Shaping a minibinder against ribosomal protein L19

The target was 50S ribosomal protein L19 from an unclassified Elusimicrobiota bacterium, possibly just one domain of it. The site combined a helical face with neighbouring strands and loops.

Target sequence: MHIDIEKLSLEELLELNRRVVRRIDYLHSLKTRVHLDRFEPGDSVSFQSDGHAVRGLVVRVNSKTLSIRTKDAHWNIHPRFVTKLPETGGKAPPVLEELGTKSNKPKQDK

Starting binder, 73 residues: GKEELKRLFTELFELFKKGDAMSAKANEIINKISDLVEGDPELKKFFDSLLNFPGYNPYFFNNPKYEFRILFQ

Predicted starting complex, target first:
């Protein structure tokens, strides 16, 4: 790369920084789109939080994140952190109360 | 207000720097910020871009910090 940053004025450096950030953000958004395409509303998912697995359902696929409902909270999480759980493809019971009653208590150890 | 939002962003940045982006505390702050920025398109765009960088690399934190300063002048 042939950019001599030591010759740039303060204004030129600030503009270069803005352009670099925008380019990086754009490239990350392309990668995020690929990750998001793996999910759809209703998917069972898990992610790691505070040293333990948290399970939930995808409520919505946003432009850059997944909206996930867990037992205790609503989460907006980048899809890179989220693992799609295997659905057997069989008829899952239409009743979701089983999901809320089966969790082991959180482990305190990380 | 504006002071509350500035405080929440600052707290979130510190969690991201520690690698605690997926903590329950970070999620709580994210939800509070999400509610506060709902009516401000520029701030919402900044916030969405911040959340787009999972695993927050130090140079990305530096760049959003610069934009953060401009937005909260």
């Amino acid at each position: 790369m042939h950019i001599d940053i030591e010759k740039l004025s303060l204004e030129e450096l600030l503009e270069l920084n803005r352009r670099v950030v925008r380019r990086i953000d754009y490239l990350h958004s392309l990668k995020t789109r690929v990750h998001l395409d793996r999910f759809e509303p209703g998917d069972s998912v898990s992610f790691q939080s505070d040293g333990h697995a948290v399970r939930g359902l995808v409520v919505r696929v946003n432009s850059k994140t997944l909206s996930i409902r867990t037992k205790d909270a609503h989460w907006n999480i980048h899809p890179r952190f989220v693992t799609k759980l295997p659905e057997t493809g069989g008829k899952a019971p239409p009743v979701l109360e089983e999901l809320g009653t089966k969790s082991n208590k959180p482990k305190q150890d990380k | 207000g504006k002071e509350e939002l500035k405080r929440l962003f600052t707290e979130l940045f510190e969690l991201f720097k520690k690698g605690d982006a997926m903590s329950a505390k970070a999620n709580e702050i994210i939800n509070k910020i999400s509610d506060l920025v709902e009516g401000d398109p520029e701030l919402k765009k900044f916030f969405d871009s911040l959340l787009n960088f999972p695993g927050y690399n130090p140079y990305f934190f530096n760049n959003p910090k610069y934009e953060f300063r401009i937005l909260f002048q």

All structures and outcomes here, including any effect on binding, were computed predictions and not measurements.

Initially, binder Met22 and helix 2 met the target's strand region, while helices 3 and 4 reached the target helix around Ile24 and His28. Each mutant was made from the best design so far, called the reference, and compared with it. Changes always refer to the binder.

1. N27D with F53L scored below the reference. In binder helix 2, Asn27 had hydrogen-bonded to the backbone of target His74 and rested on Trp75; in helix 3, Phe53 had lain against target Asp25 and His28. The mutant could not be placed reliably, and either change might have been responsible.

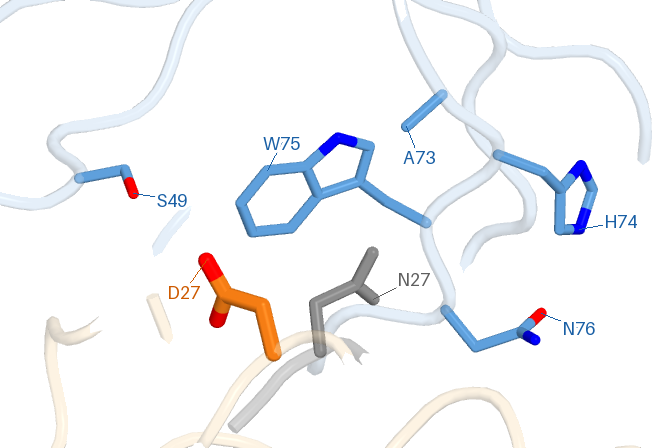
N27D overlaid on the earlier pose near target His74 and Trp75, with the old side chain gray, the new one orange and target residues blue. These views use one predicted model apiece and draw its polar contacts as dashes; only those that persist from model to model count as bonds in the text.

2. S23Y with Y66G also fell below the reference. Binder loop residue Ser23 had only grazed target Ser49, Asp50 and Trp75, as Tyr66 in helix 4 had grazed Asn17 and Arg18. The mutant's placement was uncertain, and such light contacts did not explain the loss.

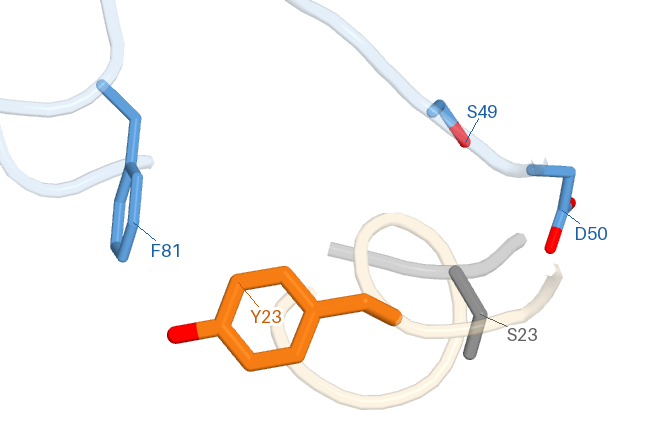
S23Y overlaid on the earlier pose near target Ser49, Asp50 and Phe81.

3. The mutant carrying N27W and Y59V scored below the reference. No dependable binding arrangement emerged. Binder Tyr59, in helix 4, had lacked a lasting contact, so suspicion fell on losing Asn27's bond to target His74, although the changes were not separated.

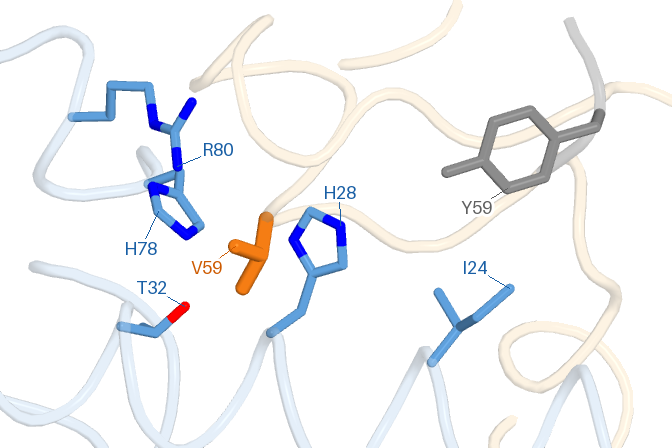
Y59V overlaid on the earlier pose near target Ile24, His28 and Arg80.

4. K45E scored about level with the reference and was not kept. Neither lysine nor glutamate at this helix 3 position held a contact with the target. New packing elsewhere, including binder Phe60 on target Val21, brought no clear gain.

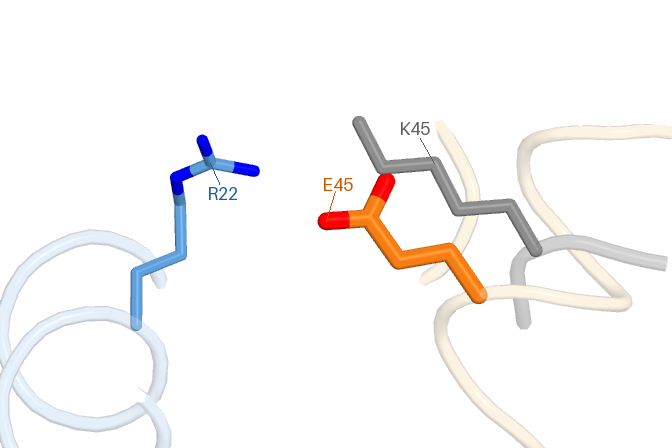
K45E with target Arg22.

5. M22T with D40F scored above the reference and replaced it. Binder Met22 had nestled against target Phe47, Ile77 and Phe81. Threonine gave up Phe47 but kept the others and the backbone bond to target Ser49, adding a hydrogen bond to the Gln48 backbone. Binder Ala21 also reached Phe81, while binder Ser49 lost its bond to target Lys64. A small polar side chain plausibly suited this strand, but loop position 40, though out of contact throughout, could also have contributed.

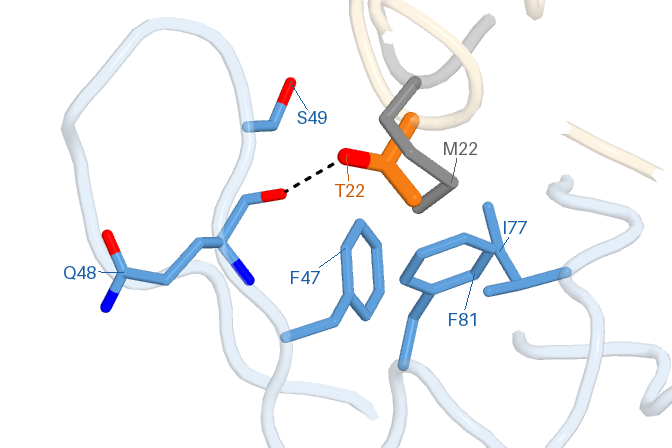
M22T with target Phe47, Gln48, Ser49, Ile77 and Phe81.

6. S49I scored below the reference. Binder Ser49, in helix 3, had by then been hydrogen-bonding to target Asp25. Isoleucine had no hydroxyl to offer, which may have mattered in this background, and the mutant's position on the target became uncertain.

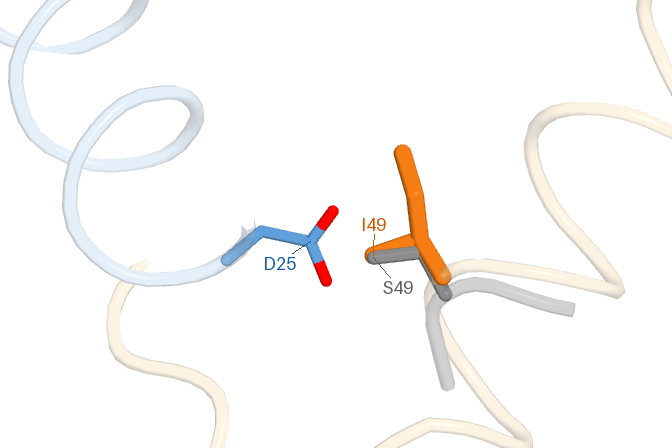
S49I with target Asp25.

7. N27Y came in far below the reference, with no trustworthy placement. This change alone removed the binder amide that bonded to the target His74 backbone beside Trp75. As aspartate and tryptophan had also appeared in losing mutants, the position seemed to need a compact, neutral hydrogen-bonding group.

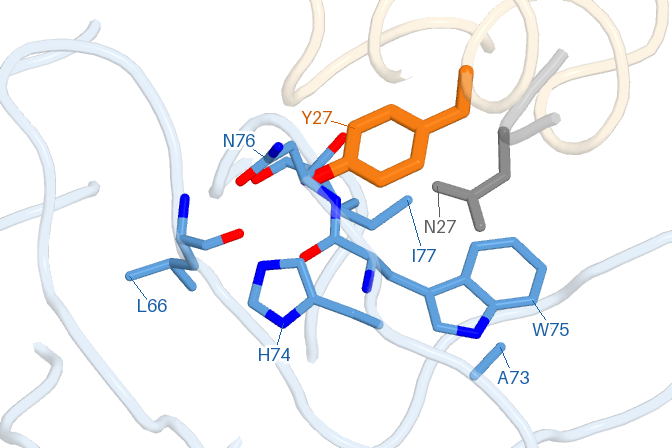
N27Y overlaid on the earlier pose near target His74, Trp75 and Asn76.

8. K45E with P54A scored above the reference, and both were carried forward. Binder Glu45 again held no contact. In helix 3, Pro54 had pressed on target His78 and Phe81, whereas alanine only brushed Phe81. However, binder Asn52 gained a hydrogen bond to His78, the Gly55 backbone bonded to Arg80, and Ile30 met Asn76. Removing proline may have let this segment settle, though P54A was never tested alone.

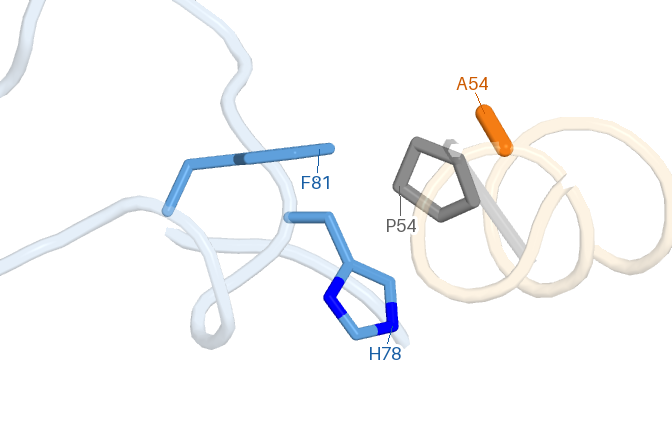
P54A with target His78 and Phe81.

9. N31M with N52K dropped far below the reference. Binder Asn31, in helix 2, had bonded to the target His74 backbone. Asn52, in helix 3, had bonded to target Ser29, Thr32 and His78 while lying against His28 and Lys64. The mutant could not be positioned with confidence. Methionine lacked the amide, and lysine brought positive charge near Lys64, so either could have done the damage.

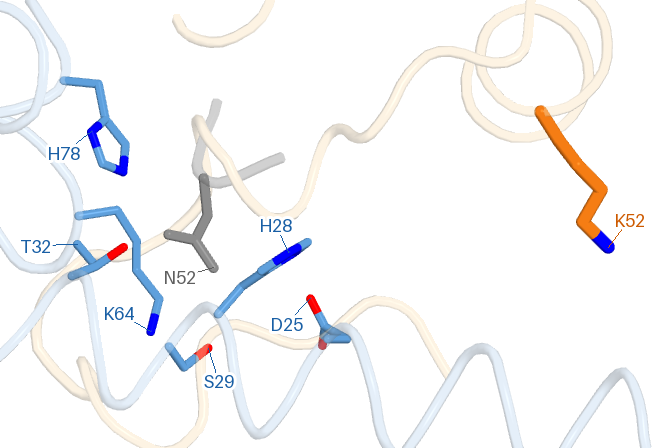
N52K overlaid on the earlier pose among target Ser29, Thr32, Lys64 and His78.

10. Y56Q also scored far below the reference. From a binder loop, Tyr56 had fitted among target His28, Lys31, His78 and Arg80. Glutamine left the binding arrangement in doubt, probably because it could not replace a broad ring against histidines and long basic side chains.

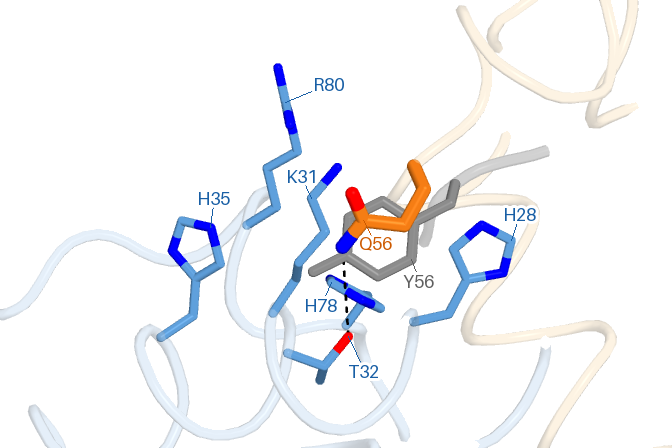
Y56Q among target His28, Lys31, His78 and Arg80.

11. L51H roughly matched the reference and was not adopted. Both side chains rested on target Thr65, suggesting some tolerance at this helix 3 position. Binder Asn52's bond to His78 disappeared, as did packing by Ile30 on Asn76 and Phe53 on His28, without a clear cost.

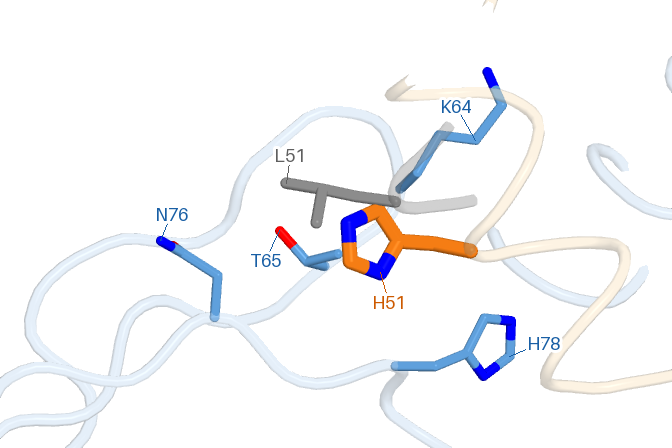
L51H with target Lys64, Thr65 and His78.

12. D35E left the result about level, so the reference stood. Neither acid at this position in binder helix 2 engaged the target consistently.

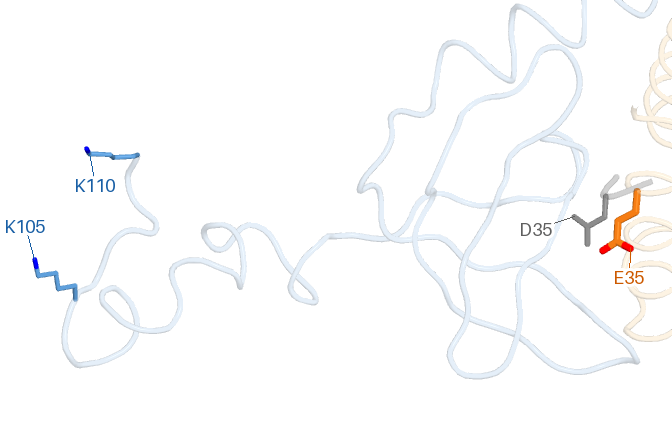
D35E with target Lys105 and Lys110.

13. N63L scored far above the reference and took its place. Asn63, in binder helix 4, had made no lasting contact, but leucine settled against target Val21. Covering this nonpolar patch probably explained much of the gain. Binder Asn52 also acquired a hydrogen bond to target Asp25, and Tyr56 one to Thr32.

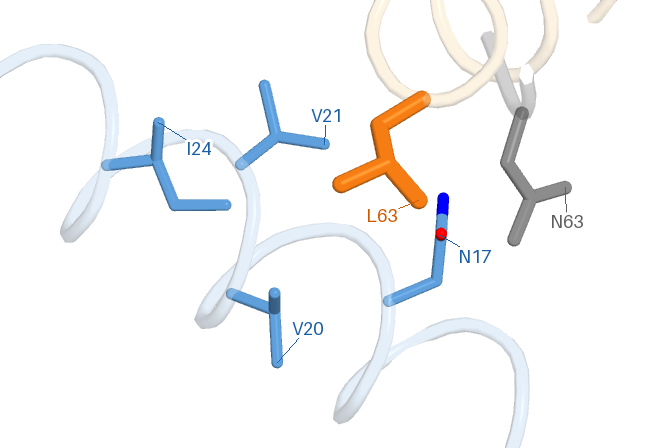
N63L near target Asn17, Val20, Val21 and Ile24, with the old binder overlaid on the new pose.

14. S49I, tried again, scored above the reference and was kept. Binder Ser49's bond to target Asp25 gave way to packing against Arg22 and Asp25. Binder Phe60 gained contact with Ile24 and His28, Phe53 left His28, and the Asn52 backbone bonded to His78. The reversal from mutant 6 showed that background mattered: perhaps serine became dispensable once Asn52 bonded to Asp25 and Leu63 anchored helix 4.

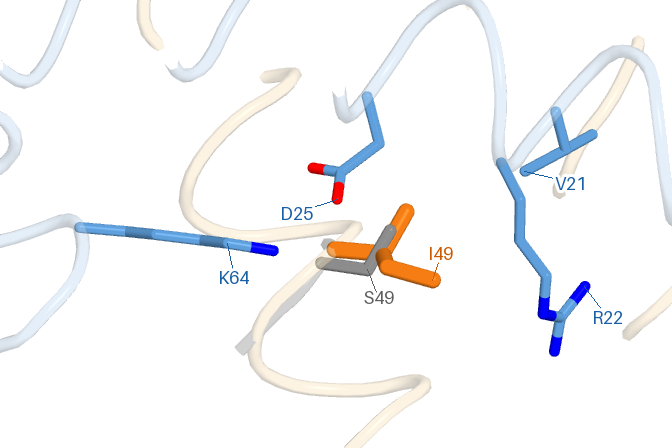
S49I with target Val21, Arg22, Asp25 and Lys64.

15. With A54L, the mutant scored below the reference. Leucine, like alanine, merely skimmed target Phe81. Binder Asn27 and Ile30 even gained contacts with target Asn76, so the contacts did not account for the decline.

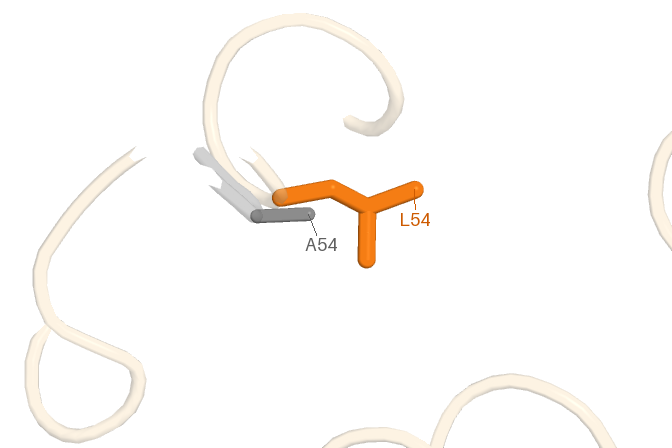
A54L, with no target residue close enough to be drawn.

16. Y66I scored above the reference and succeeded it. In binder helix 4, tyrosine had leaned on target Leu14, whereas isoleucine lay against Asn17. The smaller branched side chain may have fitted the target helix more comfortably.

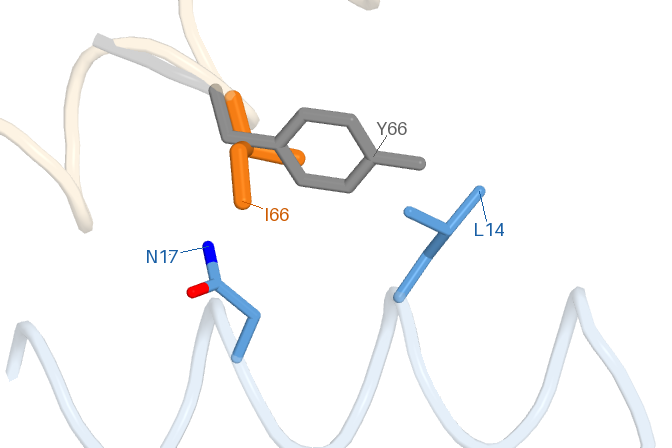
Y66I with target Leu14 and Asn17.

17. Y56L with I66W scored far below the reference. Binder Leu56 still touched target His28 and His78, but lost tyrosine's contacts with Lys31 and Arg80 and its hydrogen bonds to His28 and Thr32. Trp66 did not keep the Asn17 contact. Binder Asn52 also lost its bonds to Asp25, and Ile49 left Arg22. Both changes removed contacts, so blame could not be divided, though the result echoed Y56Q.

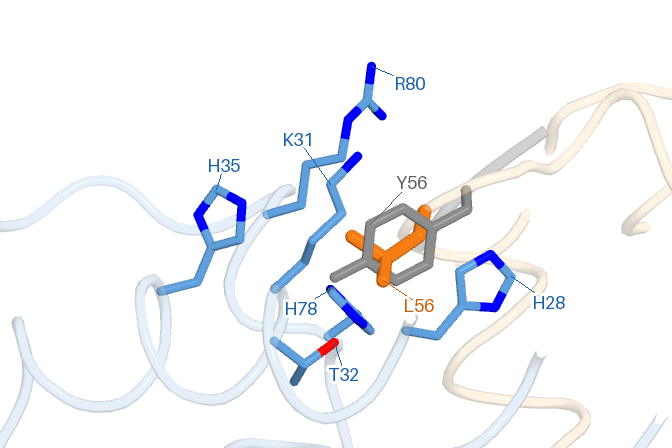
Y56L among target His28, Lys31, Thr32, His78 and Arg80.

Mutant 16 was the best design and scored far above the start, with a confidently predicted interface. It carried M22T, D40F, K45E, S49I, P54A, N63L and Y66I.

Final binder: GKEELKRLFTELFELFKKGDATSAKANEIINKISDLVEGFPELKEFFDILLNFAGYNPYFFNLPKIEFRILFQ

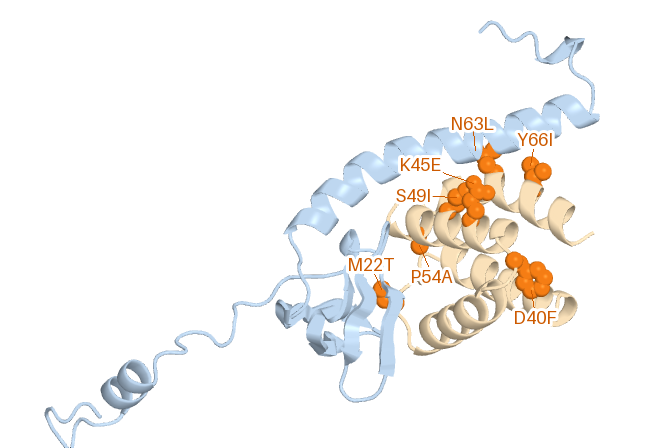
The final complex, with the target pale blue, the binder pale orange and side chains differing from the start as orange spheres.

Along the target strands, the predictions favored compact polar binder residues that bonded to backbone: Thr22 at Gln48 and Ser49, and Asn27 and Asn31 at His74. At the centre, they favored Asn52 bridging target Asp25, Thr32 and His78, and the ring and hydroxyl of Tyr56 among His28, Lys31, Thr32 and Arg80.

Along the target helix, they favored nonpolar binder side chains: Phe53, Phe60, Leu63, Ile66 and, in the later background, Ile49. Leu63 gave the largest single-change gain, although in the final model its backbone bonded to target Asn17 and Pro64 covered Val21. Binder Glu45 and Glu67 formed salt bridges with target Arg22, a pairing whose own benefit was not established.

The predictions argued against aromatic bulk at binder position 27, losing the tyrosine at 56, and leucine at 54. Replacing Asn31 and Asn52, or putting tryptophan at 66, also looked risky, though that evidence came only from combined changes.